A nanobody on a GNAT acetyltransferase: reading the interface one change at a time

The nanobody covers a mixed surface on its target, a GNAT family acetyltransferase from Asanoa. Greasy strand residues offer a place for flat or oily side chains, while acids, lysines and arginines around them offer partners for charge and hydrogen bonding. A neighboring loop and the start of a helix add a small ledge. Enzymes of this family typically move an acetyl group from acetyl-CoA to another molecule.

Target sequence: MLALSDVLGGERAAFYRRRMKHQGTVRTAWEGNDLVGVVYVTWEPALEASVRENLPGVPLVHKLHVVPQCRGRGWGAELVRDAENLEEVQLAGTLAAGVDLDNEAAVGFWERLGYREWEYGVVETVKELDKPDGTLEIVPDKCRIFSKVFDSASRA
Starting nanobody sequence: QVQLVESGGGLVQAGGSLRLSCAASGSTSGIFYMGWYRQAPGKQRELVAVILRDGGTLYADSVEGRSTISSDNAKNTVYLQLSSLKPEDTAVYYCNAAQRNPDNPDSYDPYWGQGTQVTVSS

Computed backbone of the complex, before any changes:
Amino acid sequence: MLALSDVLGGERAAFYRRRMKHQGTVRTAWEGNDLVGVVYVTWEPALEASVRENLPGVPLVHKLHVVPQCRGRGWGAELVRDAENLEEVQLAGTLAAGVDLDNEAAVGFWERLGYREWEYGVVETVKELDKPDGTLEIVPDKCRIFSKVFDSASRA
Amino acid sequence: QVQLVESGGGLVQAGGSLRLSCAASGSTSGIFYMGWYRQAPGKQRELVAVILRDGGTLYADSVEGRSTISSDNAKNTVYLQLSSLKPEDTAVYYCNAAQRNPDNPDSYDPYWGQGTQVTVSS
């Protein structure tokens, strides 16, 4: 198994390891033998009721991360494009992501990839805080939802 | 201004089950989620399960598949059903809630109960 702790730090790696047991997949980007980025994509029902109701069956991108020394080189976009090509995402015809309220750089990133903010406003959610001692804490959070609808099913 | 009262703890044999309850009272408007943490002797408090007002749930890996969190929003009460209990589940279980601050809607006030002891004998 990939040693995520060595690259991501123990706190961040714990999130991705938990998700390997759910209906979804962890995708990774590599430059040679060096891990440069990770993303979790899920197709299980969303935690937030408004998302389940308004984007039923739509896969969700979680915790897209590019290691700091590799940022600004397009790896985030490559990870999203890889996620868009997943069979489960192609079958759904739509992919969505949550963006923190005050993260304008992330808004720009998703918009440049063709994602648009949904019409239903801000979603109240929770953030998982993986602490250095290995414990998990939940705190309130809010996010904006961005989604992208793909072309017809004739795409492969 | 929110009081959380836990109940349902006690002594149980390994393999058994317990149902914990937490009732919220006082000024409960704006409670966004309620949940459970636990603290075993000599360990830090850790998440067990959380349920959002709108029904979404999260579980710690250590209890996933062995626990169910549910709510009765009319009574401002949440329940944690624990099954297939193990000695390592022995801990004080604390109810937790987060309430939206009406004067600052981007912030939340946390509340904690007094705790209820769960002891699982081998």

Numbering runs sequentially along each chain, so it differs from standard antibody schemes. Both the structures and the verdicts here are computed, not measured: a model predicts each interface and judges how well it should bind.

In the starting model, CDR1 of the binder lays F32 and Y33 along target residues E124, T125, V126, I138 and P140. CDR2 places L52 against target L47, D54 against target A49, and L58 against target I138. CDR3 brings charge: R100 pairs with target E124 and D106 with target K142, while Y108 hydrogen-bonds to E124 and packs against P140. The binder's framework helps too, with Y37, L47 and V50 lying along the target strand from L136 to I138.

Each variant below is built on the best design so far, called the reference. At first, that is the starting nanobody.

Q: Does the T28→I variant, changed in CDR1, retain less affinity for the target than the reference?
A: Yes, it is predicted to retain less, and the reference stays as it is. T28 has no lasting contact with the target, and the model cannot place the variant reliably. The contacts therefore don't explain the loss. All that can be said is that swapping a small polar side chain for an oily one brings no visible benefit here.

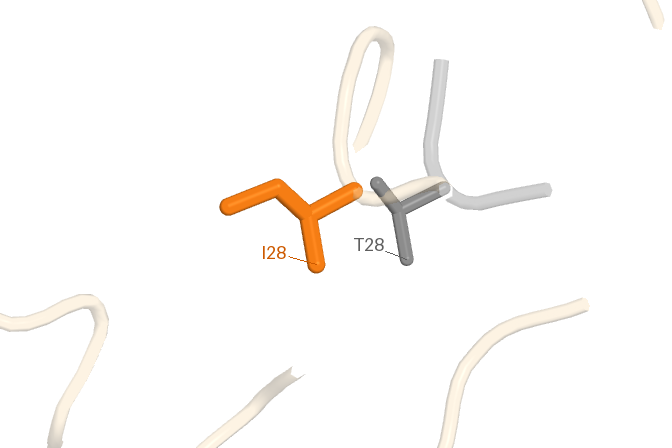
Close-up of T28→I, with the old side chain in gray and the new one in orange; no target residue is close enough to be drawn. These views use one predicted model apiece and draw its polar contacts as dashes; some don't hold up in repeat predictions, and the text doesn't count them.

Q: Is it correct to say that the D54→I variant, changed in CDR2, outperforms the reference in binding the target?
A: Incorrect; it is predicted to underperform by a wide margin, so D54 stays. In the reference, the D54 side chain hydrogen-bonds to the backbone of target A49 and packs against that residue, while the backbone of D54 hydrogen-bonds to target R52. The variant has no dependable pose. A likely reason is that isoleucine's oily side chain cannot replace aspartate's hydrogen bond.

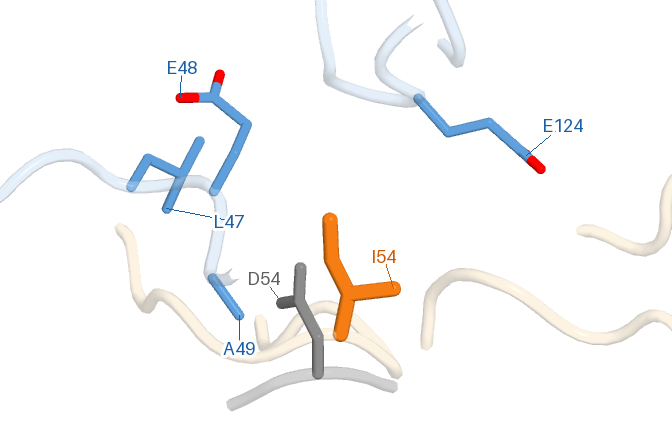
D54→I laid onto the earlier design's pose, near target residues L47, E48, A49 and E124.

Q: Does G56→Q, also in CDR2, sacrifice binding strength?
A: Yes, much of the predicted strength is sacrificed, and the reference is kept. G56 only grazes target L47 and R52, so no strong contact is being traded away. The model finds no reliable placement for the variant. Glycine has no side chain, and the bulk of glutamine may simply be unwelcome where the two proteins run close together.

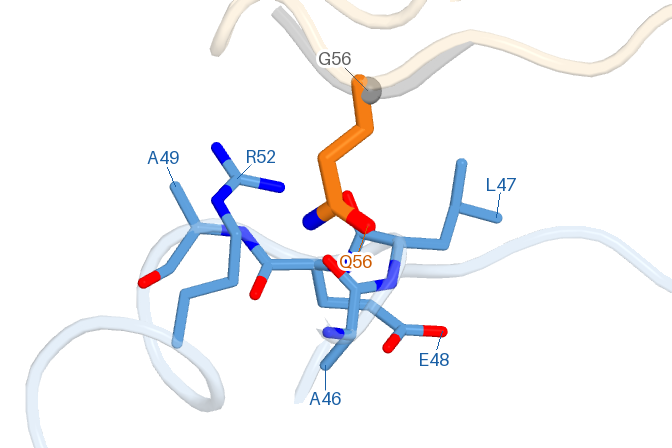
G56→Q laid onto the earlier design's pose, near target residues A46, L47, E48, A49 and R52.

Q: Does the L52→F variant, changed in CDR2, retain less affinity for the target than the reference?
A: Yes, far less by prediction, and L52 remains. This leucine packs against target L47, one oily side chain on another. Phenylalanine is oily as well, yet the variant cannot be placed with confidence. Since greasiness is preserved, the larger size of the ring is the more plausible problem.

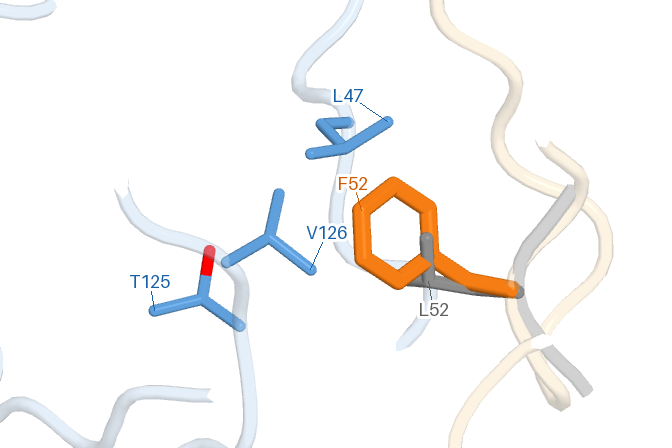
L52→F laid onto the earlier design's pose, near target residues L47, T125 and V126.

Q: Is it correct to say that the F32→L variant, changed in CDR1, outperforms the reference?
A: Correct; it is predicted to outperform by a wide margin, and L32 is carried forward. F32 packs against target E124, T125 and P140; L32 keeps E124 and P140 but lets T125 go. Elsewhere, binder E46 now packs on target T135, and the backbones of binder L47 and target L136 hydrogen-bond. The smaller side chain may let the nanobody settle closer to that strand, though the contacts cannot prove it.

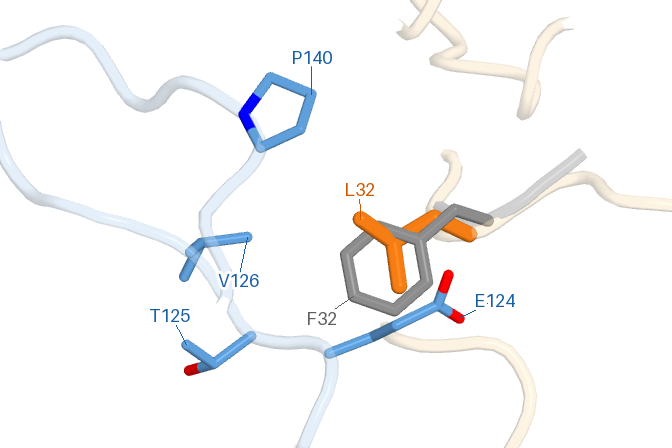
Close-up of F32→L beside target residues E124, T125, V126 and P140.

Q: Does the combination T57→V, L58→G and Y108→L sacrifice binding strength?
A: Yes, a great deal by prediction, so the reference with L32 stands. T57 merely grazes target L47. L58 packs on target E128, and Y108, in CDR3, hydrogen-bonds to E124 while packing on P140 and K142. None of the three replacements has a trustworthy pose. Glycine offers no side chain to pack and leucine cannot hydrogen-bond through its side chain, so either change could hurt; the trial cannot divide the blame.

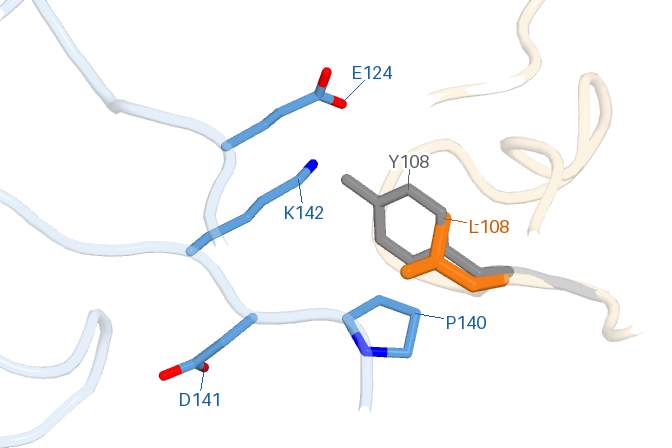
Y108→L laid onto the earlier design's pose, near target residues E124, P140, D141 and K142.

Q: Does the variant combining L32→F, R100→H and S107→R retain less affinity for the target than the reference?
A: No, it is predicted to hold more, a plain gain, and all three changes are carried forward. F32 returns and regains T125 alongside E124 and P140. In CDR3, H100 hydrogen-bonds to target E124 where R100 formed a salt bridge, and R107, like S107, has no lasting contact. Binder Q44 loses its packing on D133, and P105 its backbone hydrogen bond to K142. This mixed ledger doesn't explain the gain, which belongs to the set as a whole.

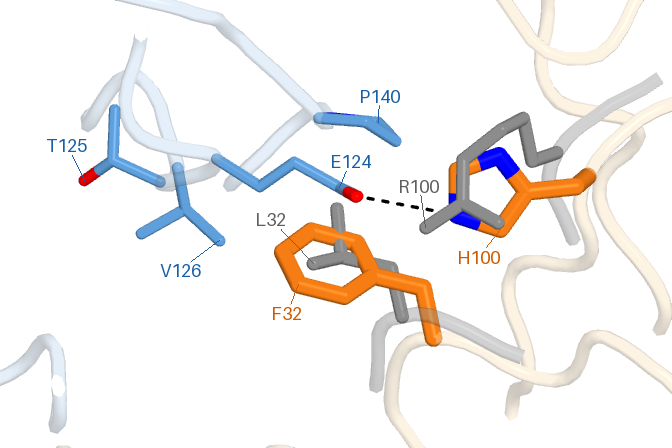
Close-up of L32→F and R100→H beside target residues E124, T125, V126 and P140.

Q: Is it correct to say that the D54→Y variant, changed in CDR2, outperforms the reference?
A: Incorrect; it is predicted to fall far short, and D54 is retained. Aspartate still hydrogen-bonds through its side chain to the backbone of target A49 and packs there. Tyrosine has no settled pose. It can form hydrogen bonds, but it is much larger and lacks the negative charge, so it is probably a poor stand-in for this compact acid.

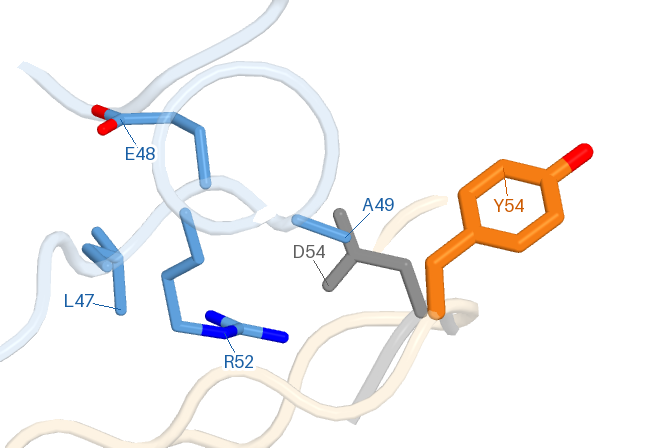
D54→Y laid onto the earlier design's pose, near target residues L47, E48, A49 and R52.

Q: Does L52→F, now tried on the updated reference, sacrifice binding strength?
A: Yes, a large share of it by prediction, and L52 stays. This time the variant can be placed, but the nanobody shifts. F52 has no lasting contact, so the packing of L52 on target L47 is gone. Binder F32 also loses P140, and binder L47 loses I138. The pattern suggests that the bulkier ring is poorly accommodated and disturbs its neighbors.

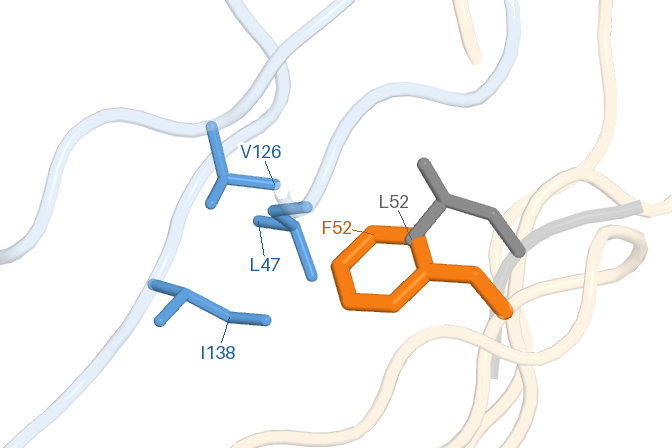
Close-up of L52→F beside target residues L47, V126 and I138.

Q: Does the variant combining H100→R, D103→N and D106→N, all in CDR3, retain less affinity for the target than the reference?
A: No, it is predicted to retain about the same, and the reference is left unchanged. R100 packs on target E124 and forms a salt bridge with it, replacing the hydrogen bond from H100. Residue 103 has no lasting contact either way. N106 gives up the salt bridge of D106 with K142 and only brushes it, while the backbone of P105 hydrogen-bonds to K142. Charge gained at one site may offset charge lost at the other.

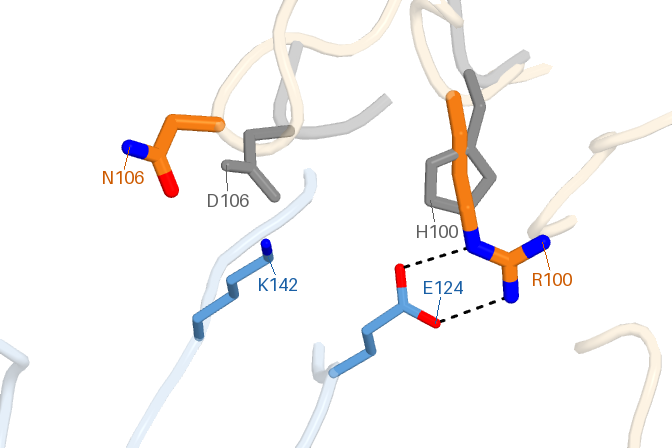
Close-up of H100→R and D106→N beside target residues E124 and K142.

Q: Is it correct to say that the variant combining L52→A, D54→T and D106→Y outperforms the reference?
A: Incorrect; it is predicted to underperform badly, and none of the changes is kept. In the reference, L52 packs on target L47, D54 hydrogen-bonds to the backbone of A49, and D106 forms a salt bridge with K142. The model cannot place the replacements reliably. Alanine offers less oily surface, and neither threonine nor tyrosine carries an acid's charge, but the separate costs remain unknown.

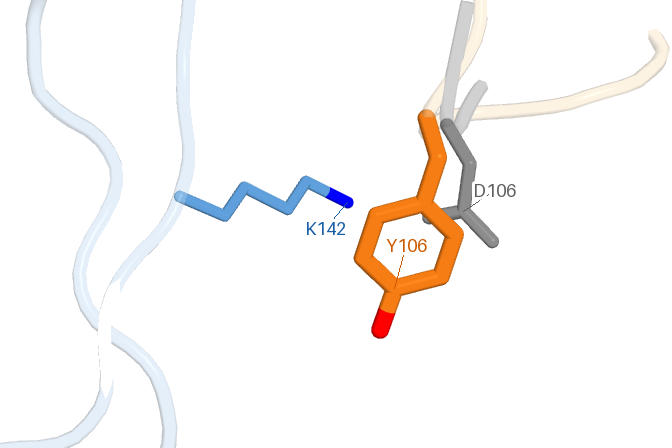
D106→Y laid onto the earlier design's pose, near target residue K142.

Q: Does the combination Y33→R, H100→N and Y108→F sacrifice binding strength?
A: Yes, heavily by prediction, so the reference holds. Y33, in CDR1, packs on target V126, I138 and P140, while H100 and Y108 both hydrogen-bond to E124. No replacement has a dependable pose. A charged arginine is an unlikely match for that greasy patch, and phenylalanine lacks tyrosine's hydroxyl, yet the three effects cannot be separated.

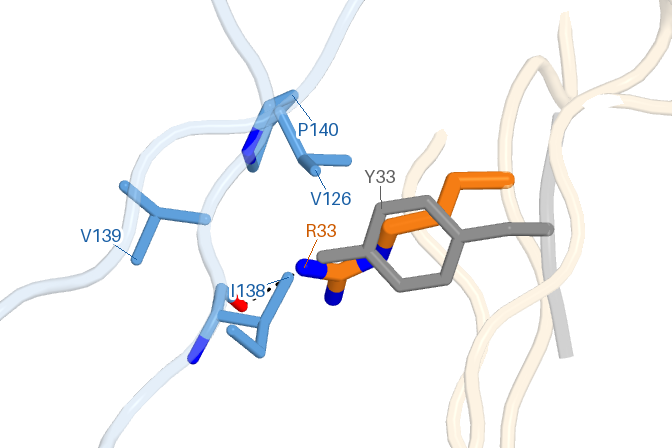
Close-up of Y33→R beside target residues V126, I138, V139 and P140.

Q: Does the D54→H variant, changed in CDR2, retain less affinity for the target than the reference?
A: Yes, it is predicted to retain far less, and D54 stays. H54 still packs on target A49, and its backbone hydrogen-bonds to R52. What disappears is the side-chain hydrogen bond from D54 to the backbone of A49. Packing alone therefore seems not to be enough here, and losing the acid is the likeliest cost.

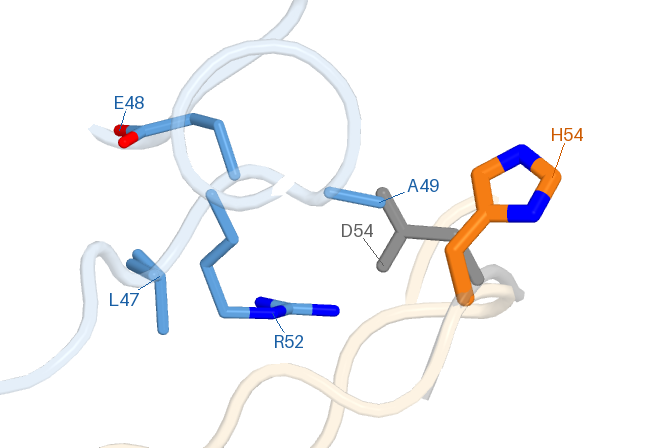
Close-up of D54→H beside target residues L47, E48, A49 and R52.

Q: Is it correct to say that the variant combining Y33→W, T57→M and L58→R outperforms the reference?
A: Incorrect; it is predicted to underperform by a wide margin, and the reference is unchanged. W33 keeps tyrosine's packing on V126, I138 and P140 and adds V139, while M57 grazes target L47 just as T57 does. R58 still packs on L47 and gains a salt bridge with E128, but it sits near target R19, which has the same charge. That repulsion may contribute, though the contacts leave most of the loss unexplained.

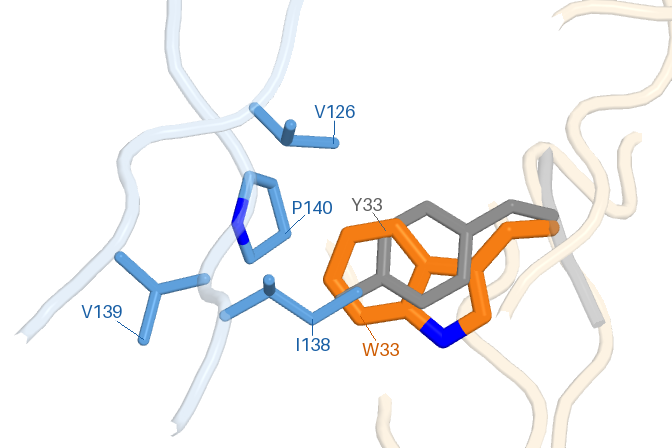
Close-up of Y33→W beside target residues V126, I138, V139 and P140.

Q: Does L58→Q, a single change in CDR2, sacrifice binding strength?
A: Yes, a large part of it by prediction, and L58 is kept. This leucine packs on target L47 and on E128. Glutamine is similar in length but polar, and the model finds no reliable pose for it. The likely reason is that an oily side chain suits the contact with L47 better than a polar one.

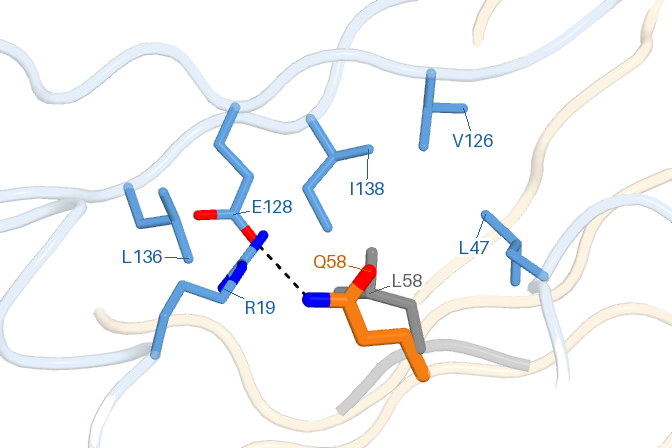
Close-up of L58→Q beside target residues R19, L47, V126, E128, L136 and I138.

The best design overall is therefore the one that combines F32, H100 and R107. Because F32 is also the starting residue, it differs from the starting nanobody only by R100→H and S107→R. It is predicted to bind far better than the start, and its modelled interface carries moderate confidence.

Best design sequence: QVQLVESGGGLVQAGGSLRLSCAASGSTSGIFYMGWYRQAPGKQRELVAVILRDGGTLYADSVEGRSTISSDNAKNTVYLQLSSLKPEDTAVYYCNAAQHNPDNPDRYDPYWGQGTQVTVSS

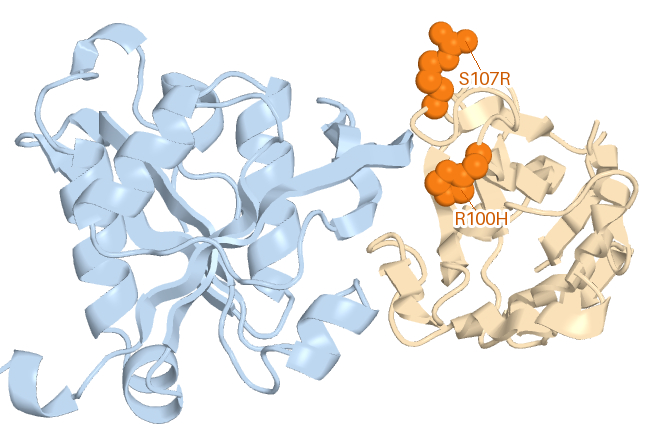
The whole final complex, with the target in pale blue, the binder in pale orange, and the side chains that differ from the start as orange spheres.

What does this target want from a binder? The predictions favor a compact CDR2. Position 54 calls for aspartate, whose side chain reaches the backbone of target A49; isoleucine, tyrosine and histidine each fare far worse alone, and threonine does so in company. Position 52 calls for leucine against target L47, since phenylalanine fails on two different references. Position 58 also favors leucine, with glutamine a clear loss by itself. Position 56 is best left as glycine.

In CDR1, the greasy patch of V126, I138 and P140 appears to suit Y33. Arginine and tryptophan both appear in losing variants there, but always with other changes. Position 32 accepts either phenylalanine or leucine, depending on the rest of the design, and T28 is better left alone.

In CDR3, target E124 favors a partner at position 100 that can hydrogen-bond or carry positive charge, and both histidine and arginine serve. Y108 looks worth keeping, although its replacements were never tested alone. An acid at 106 can pair with K142, but asparagine is tolerated when arginine returns at 100. The benefit of H100 and R107 remains a shared one.

The things to avoid are bulk at 52 and 56, loss of the acid at 54, and polar or charged groups in place of the oily leucine at 58. A new contact is no guarantee either: the tryptophan variant gains some and is still predicted to bind far less well.